The target is the C-type lectin domain of ladderlectin from rainbow trout (Oncorhynchus mykiss). The site is a strand near its N-terminus, together with the helices on either side.

Target sequence: GSRCFMFVETARSWPLAERHCVSLGANLASVHSSAEYQFLQEVVASKTGGFSTPWIGGFDAVQDRLWFWSDGSEFDYQNWKKGEPNNSGGREPCIVINWRDEYRWNDINCGNSFPSGVLQ

The starting design is an 80-residue minibinder: SERAMKEKLLEIFRRLLPELISKFPSFKGKLKDLQKKLEEMAKSKMTQREVHFRFKEELNKVDPNGEFGITLFMYDDDNN

Backbone model:
């Protein structure tokens, strides 16, 4: 099948990014395979020169280590940076991609501002 | 369904339009024209894929330098 995405470069906190997506009738992106993740990385890299770390829709704020996608789909794929999710400081229930030199997922405080992908 | 997917793109852009006009008021006319083009595409016999790629092309004509900060893309497990 096909999935359409919209990359939004405007930086927002995770809850404001998800709220913005919801106002458009969408959600922050879910990721369900390595091929799909690689495609997202390629688009983000081509648009931003490889340094952007956008939000995706994963969160475990309700119960630590129980991850959900905000769009309600099954959390059936993971690509964490080595040593993640570590929930550093105990308040990192949100996910960015393209984290640092490994370009994988990192759990991070939801109050930081990052660009977002939007599921269509 | 093809129709539902085309209508979803139209609704997303319809909701985004006031925000874009507010941030980029000099583009108001071009943005309204772009919305009319999307409305026409959504009513046509074009597939959802054709609408996606044609609308992406038209958006790029309006914003060739990426000032709006939005990019549309389609993942297809057979045609990456």
């Amino acid at each position: 099948g096909s999935r359409c995405f919209m990359f939004v470069e405007t930086a927002r906190s995770w809850p404001l990014a998800e709220r913005h997506c919801v106002s458009l009738g969408a959600n922050l992106a879910s990721v369900h395979s390595s091929a799909e993740y690689q495609f997202l990385q390629e688009v983000v890299a081509s648009k931003t020169g490889g340094f952007s770390t956008p939000w995706i829709g994963g969160f475990d704020a309700v119960q630590d280590r129980l991850w959900f996608w905000s769009d309600g789909s099954e959390f059936d794929y993971q690509n964490w940076k080595k040593g993640e999710p570590n929930n550093s400081g105990g308040r990192e229930p949100c996910i960015v991609i393209n984290w640092r030199d490994e370009y994988r997922w990192n759990d991070i405080n939801c109050g930081n501002s990052f660009p977002s992908g939007v599921l269509q | 369904s093809e129709r539902a997917m085309k209508e979803k793109l139209l609704e997303i852009f319809r909701r985004l339009l006031p925000e874009l006009i507010s941030k980029f008021p000099s583009f108001k006319g071009k943005l309204k024209d772009l919305q009319k083009k999307l409305e026409e595409m959504a009513k046509s016999k074009m597939t959802q894929r054709e609408v996606h790629f044609r609308f992406k092309e038209e958006l790029n004509k309006v914003d060739p330098n990426g000032e709006f900060g939005i990019t549309l893309f389609m993942y297809d497990d057979d045609n990456n």

Nothing here has been tested in the lab, so all structures and effects on binding are model predictions.

At the start, binder residues 69 to 77 run alongside the target's N-terminal stretch, making backbone hydrogen bonds to target E9, F7, F5, R3 and G1. The binder's first helix lies across target H20, L24 and Q120. Each round modifies the parent sequence, meaning the best design so far, and all replacements are in the binder.

## Round 1

L16→Y/I70→T/L72→K/F73→G ranks far worse than the parent sequence, and the model cannot place it reliably. In the parent, L16 touches target L24, I70 and L72 rest against target M6, and F73 covers target F39 and V43. Stripping so much hydrophobic surface from the strand is a plausible cause, though no single replacement can be blamed.

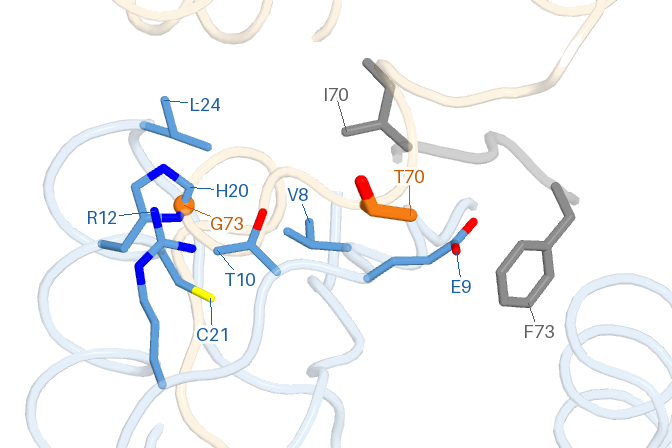
F73→G/I70→T laid onto the parent's pose near target V8, E9 and L24, with old side chains gray, new ones orange and target residues blue. Dashes in these pictures mark polar contacts in a single prediction; a bond that most other predictions lack is treated as absent in the text.

## Round 2

With R15→K/E19→S/Y75→L, predicted binding is sharply reduced, and no dependable complex emerges. Binder E19 normally forms a salt bridge with target R12 and a hydrogen bond with target H20, and serine is probably too short for either. Also at stake are R15's bond to the target S23 backbone and Y75's contacts with target A35, E36 and F39.

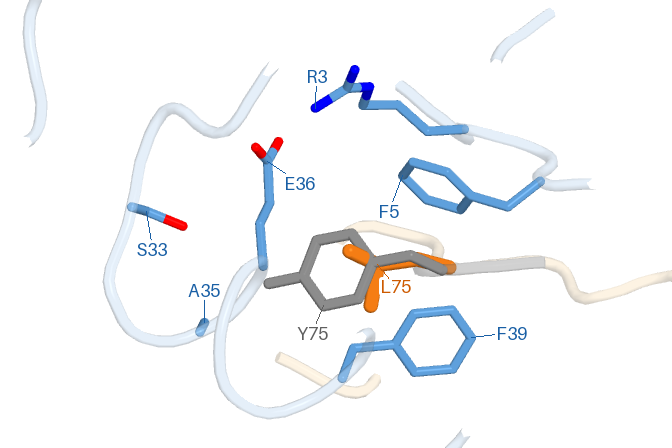
Y75→L beside target A35, E36 and F39.

## Round 3

R15→L/F73→M/Y75→L/D77→V is inferior by the score. The backbone pairing survives, and M73 touches more of the target strand than phenylalanine does. However, L15 and V77 cannot make the old side-chain hydrogen bonds to target S23 and G1, and L75 falls short of target A35. Those losses may outweigh the added packing.

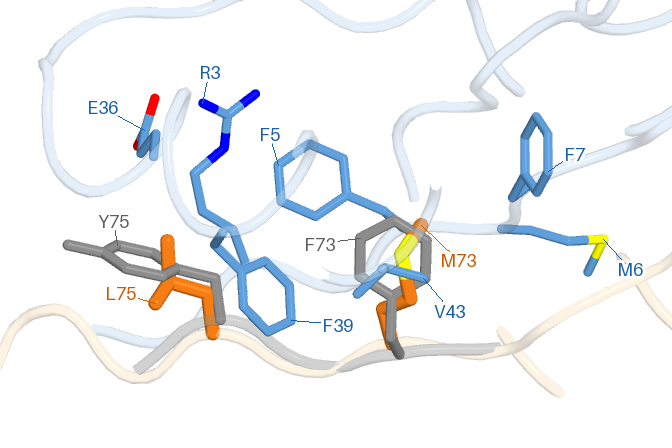
F73→M/Y75→L with target F5, F39 and V43.

## Round 4

I12→V/R15→N/F27→K/Y75→T leaves predicted binding essentially unchanged, so the parent stays. Binder V12 loses target Q120, and D77 lets go of target G1. Meanwhile, N15 bonds to the backbone of target L24 in place of S23, and T75 adds bonds to target S2 and R3. Binder position 27 has no lasting contact either way. Gains and losses seem to cancel.

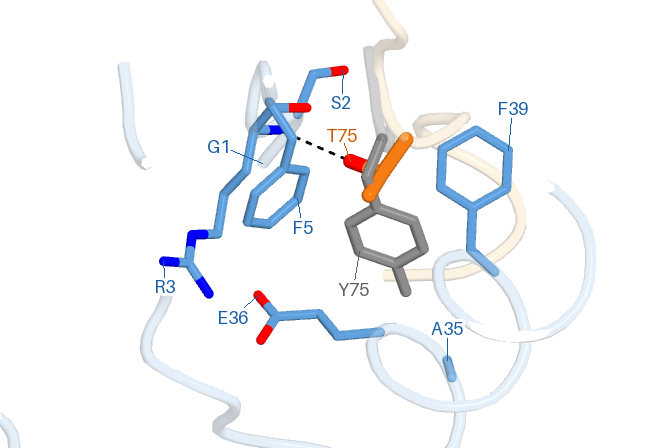
Y75→T near target S2, R3 and F39.

## Round 5

After K8→R/R15→S/L72→M/F73→G, the modelled interface deteriorates badly. G73 keeps its backbone bond to target F5 but has no side chain to offer target F39 and V43, and S15 loses the bond to target S23. M72 still meets target M6, and R8 gains a bond to the target G25 backbone, apparently too little to compensate.

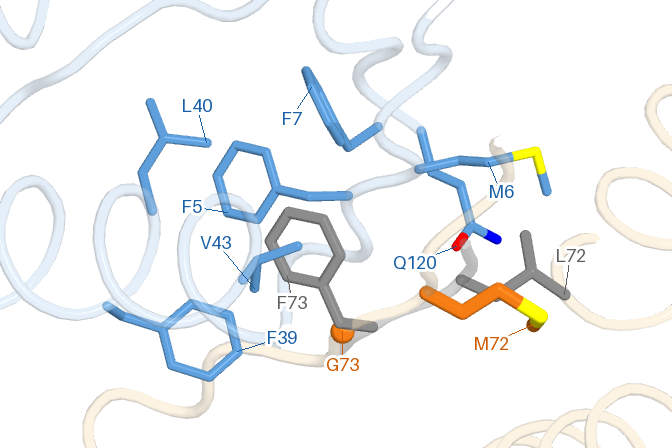
F73→G/L72→M among target M6, F39 and V43.

## Round 6

R15→E/L72→F/N80→Y ranks much worse. Glutamate's carboxylate cannot donate the hydrogen bond that R15 gives to the target S23 backbone. F72 stays on target M6, and Y80 reaches target F39 and E42, but binder E19 and M74 stop packing against target H20 and C4, respectively. The established contacts may matter more than new ones at the tail.

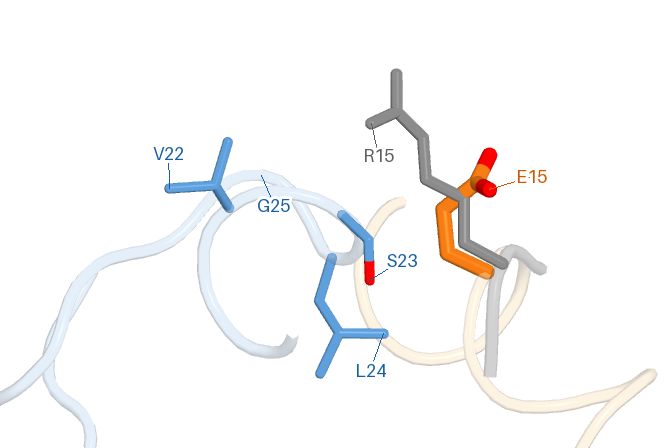
R15→E next to target S23 and L24.

## Round 7

For L72→F/F73→I/M74→S, predicted binding is reduced. F72 and I73 keep the same partners as before. The clearest loss is at binder position 74, where methionine lies against target S2 and C4 and the small, polar serine only grazes them, which may explain the drop.

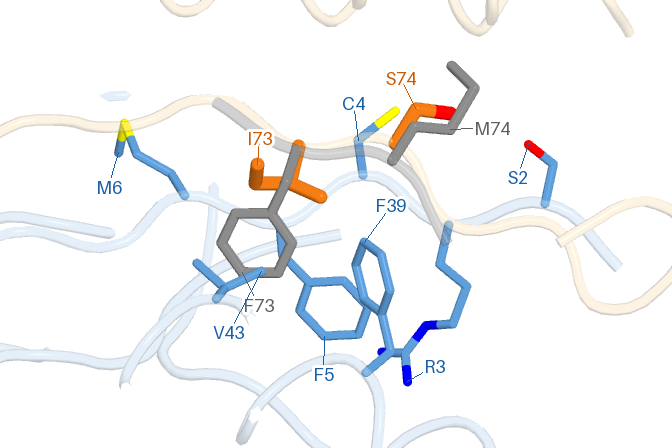
F73→I/M74→S with target S2, C4, F39 and V43.

## Round 8

L16→N/K23→W/F73→Y/D77→S is far inferior by the score, and its placement is too uncertain to read contacts from. Tryptophan removes a positive charge near target R12, but the other replacements add polarity beside target L24, F39 and V43 and alter a residue bonded to target G1. Polar groups on those greasy surfaces could be costly.

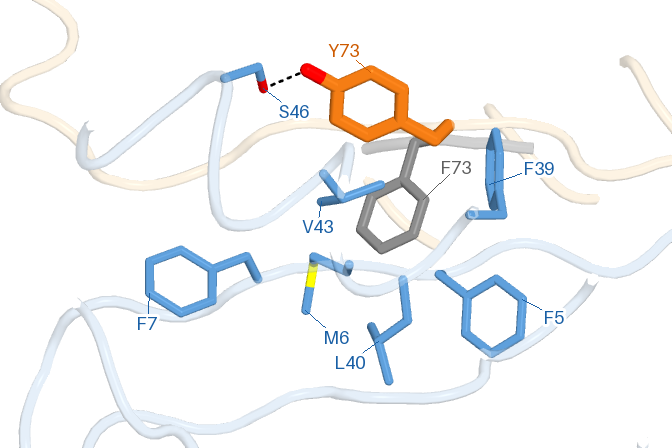
F73→Y near target F5, F39 and V43.

## Round 9

K8→H/R15→V/G69→S greatly reduces predicted binding, again leaving no trustworthy pose. In the parent, K8 touches target Q120, R15 bonds to target S23, and G69 pairs with the target E9 backbone. Valine's side chain cannot hydrogen-bond, and serine may restrict the loop leading into the binder strand.

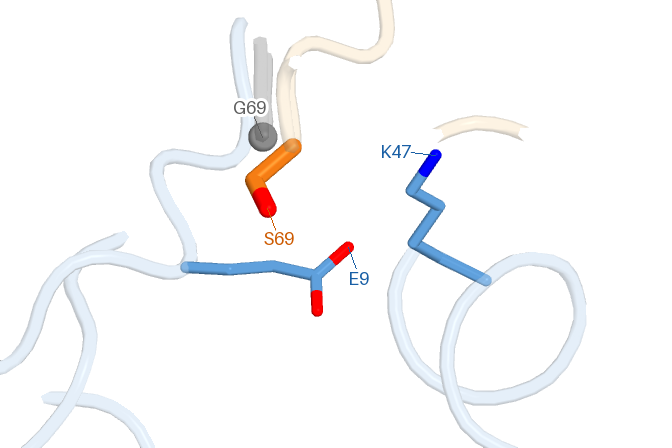
G69→S with target E9 and K47.

## Round 10

F13→Y/R15→N/Y75→E ranks better and becomes the parent sequence. The amide of N15 bonds to the target L24 backbone, as in round 4, while binder position 13 stays off the interface. E75 keeps the backbone pairing with target R3 and the contact with target F39, but sits near the like-charged target E36.

Elsewhere, binder L9 gains target C4 and I12 gains target A26, while L16 leaves target L24 and E19 loses its salt bridge. The helix may be settling differently, but these mixed contacts do not clearly explain the gain.

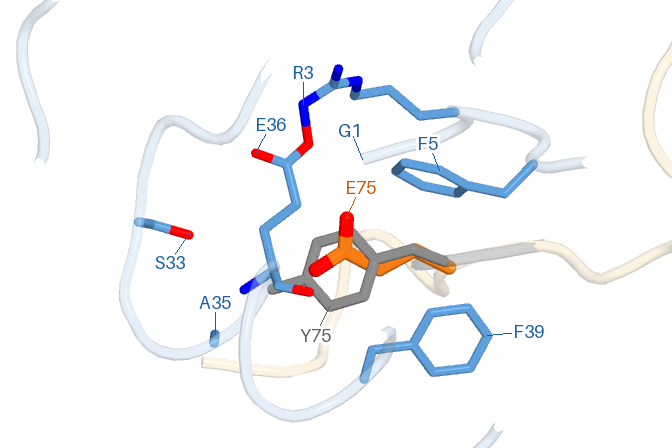
Y75→E beside target R3, E36 and F39.

## Round 11

With N15→T/Q48→Y/F73→V, the modelled interface deteriorates sharply. T15 and Y48 lose the hydrogen bonds to the backbones of target L24 and S2, and binder K8 loses one to target G25. V73 still touches target F39 and V43, but its side chain leaves target F5. Losing polar anchors on both sides of the site is a likely contributor.

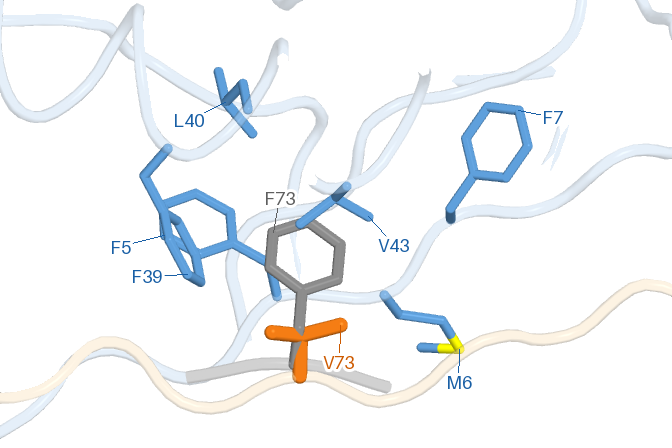
F73→V among target F5, F39 and V43.

## Round 12

G69→A/L72→V/D77→N ranks worse. A69 still pairs with target E9, V72 still meets target M6, and N77 bonds to target S2 instead of G1. The contacts offer no clear explanation.

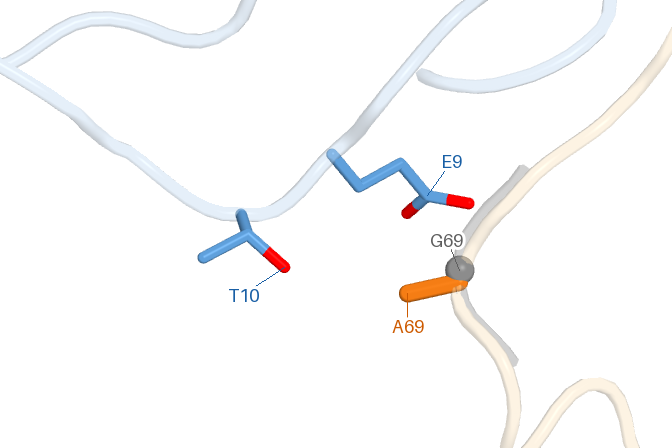
G69→A next to target E9 and T10.

## Round 13

I12→V/Q48→K/F73→A improves predicted binding, and all three replacements carry forward. V12 keeps target L24 and Q120 but loses A26, and K48 preserves the bond to the target S2 backbone. A73 holds the backbone pairing with target F5, and its methyl group still reaches target F39 and V43. An aromatic ring is therefore dispensable here. A small side chain might let the strand seat more comfortably, although no new contact accounts for the gain.

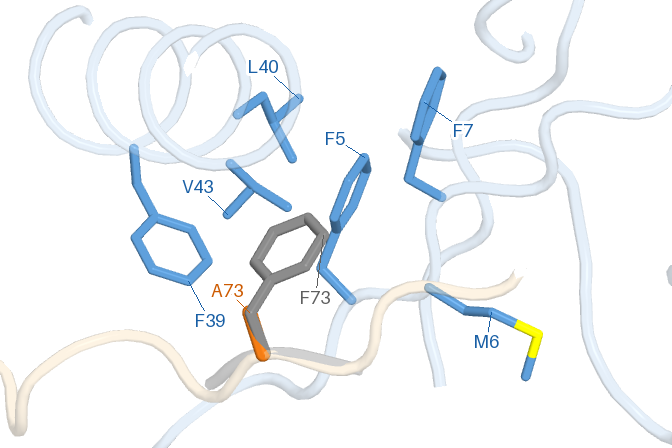
F73→A with target F5, F39 and V43.

## Round 14

E11→S/K48→P/M74→H is markedly inferior by the score. Binder position 11 is peripheral before and after. P48 loses the bond to target S2 and may distort the binder's third helix. H74 keeps target C4 but leaves S2, as does the backbone of binder E75, suggesting a looser hold on the target's N-terminus.

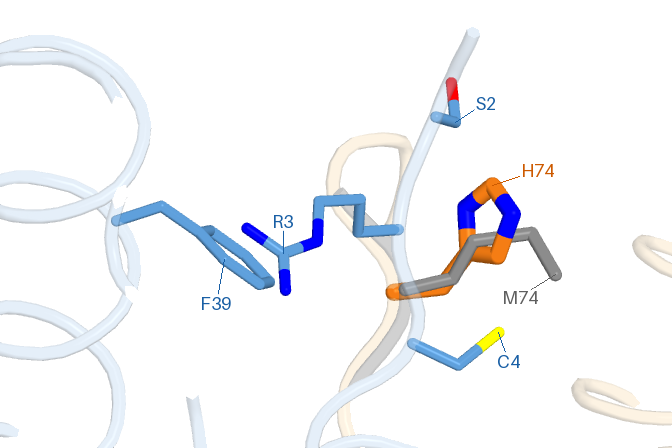
M74→H near target S2 and C4.

## Round 15

K8→M/L9→F/E11→Q/E75→G ranks far worse, with no reliable docked arrangement. Binder K8 and E11 only brush the target in the parent, so suspicion falls on the other two. Phenylalanine may crowd target C4 where L9 fits, while glycine removes E75's side-chain contact with target F39 and may loosen the backbone bonded to target S2 and R3.

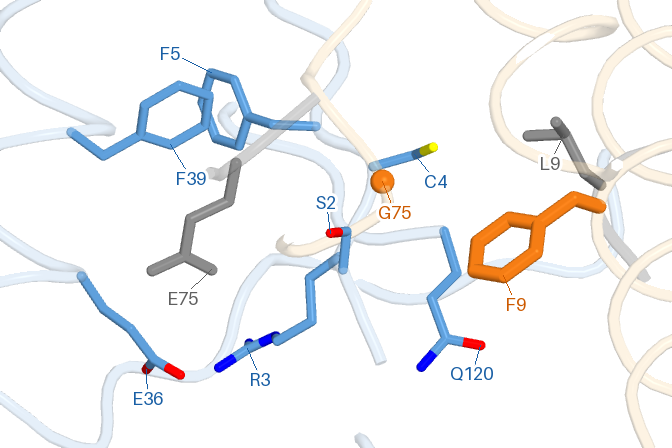
E75→G/L9→F laid onto the parent's pose near target R3, C4 and F39.

## Round 16

With E11→N/F53→N/R54→S/N60→D, the modelled interface improves, giving a new parent sequence. N11 only skims target L24, and the other three positions, all in the third helix, have no persistent target contact before or after. The effect is probably indirect: binder R49 gains a hydrogen bond to target S2, and E75 closes against that same serine. This comes despite binder K23 trading a bond to target T10 for proximity to the like-charged target R12.

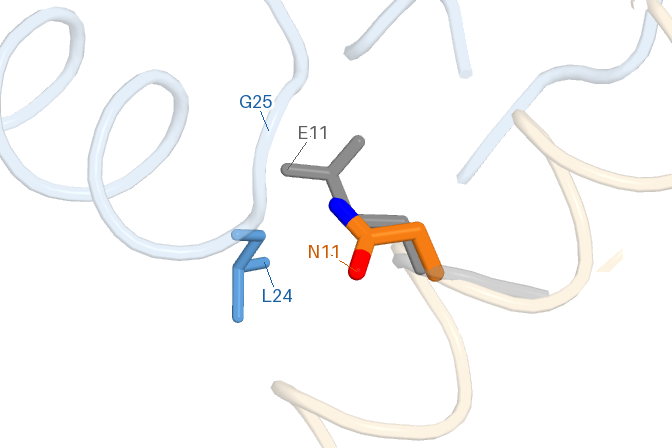
E11→N beside target L24 and G25.

## Round 17

R49→E/H52→R/M74→F reduces predicted binding, so the parent stays. R52, replacing a histidine that grazes target C4, picks up a bond to target S2 as E49 loses one. F74 keeps target C4, but both it and binder E75 lose contact with S2. As in round 14, a weaker grip on this end of the target is a plausible cause.

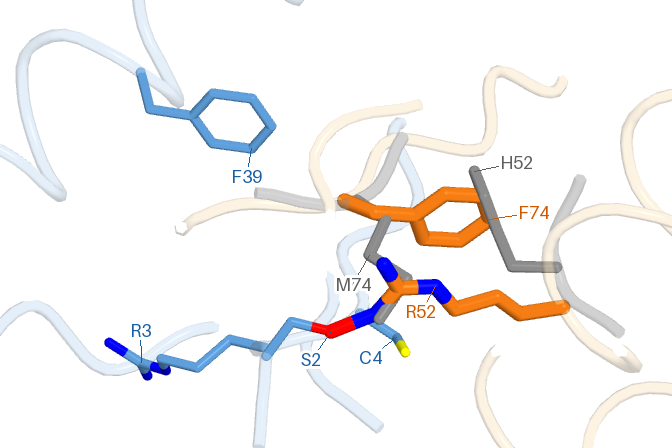
M74→F/H52→R with target S2, R3 and C4.

## What the target wants

The best design comes from round 16 and ranks far better than the start, with a confidently predicted interface. It carries E11→N/I12→V/F13→Y/R15→N/Q48→K/F53→N/R54→S/N60→D/F73→A/Y75→E.

Final sequence: SERAMKEKLLNVYRNLLPELISKFPSFKGKLKDLQKKLEEMAKSKMTKREVHNSFKEELDKVDPNGEFGITLAMEDDDNN

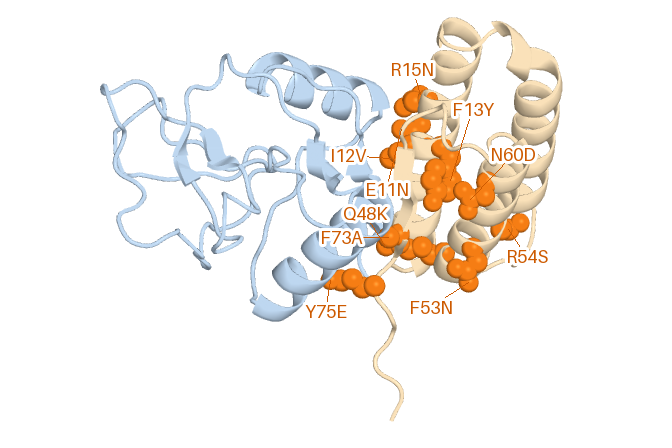
The final complex, with the target pale blue, the binder pale orange and side chains that differ from the start as orange spheres.

Replacements always come in groups here, so preferences at single positions are inferences. The predictions favor a binder that pairs with the target's strand, using the backbones of G69, T71, A73 and E75 against target E9, F7, F5 and R3. Along it, they favor glycine at 69, aliphatic I70 and L72 over target M6, and flexible M74 against target S2 and C4. Alanine suffices at 73 to touch target F39 and V43. Position 75 accepts a polar side chain, and in the final model E75 contacts target F39 and forms a salt bridge with target R3.

On the first helix, the favored pattern is hydrophobic L9 and V12 against target C4, L24 and Q120, with N15 donating a hydrogen bond to the target L24 backbone and E19 bonding to target H20. Binder K48, R49, D76 and D77 surround target S2 with hydrogen bonds.

The predictions argue against glycine at 73 or 75, proline at 48, side chains at 15 that give up the bond to the target backbone, and replacements at 74 that release target S2. Extra bulk is no shortcut either: every variant with phenylalanine at 9, 72 or 74 ranks worse.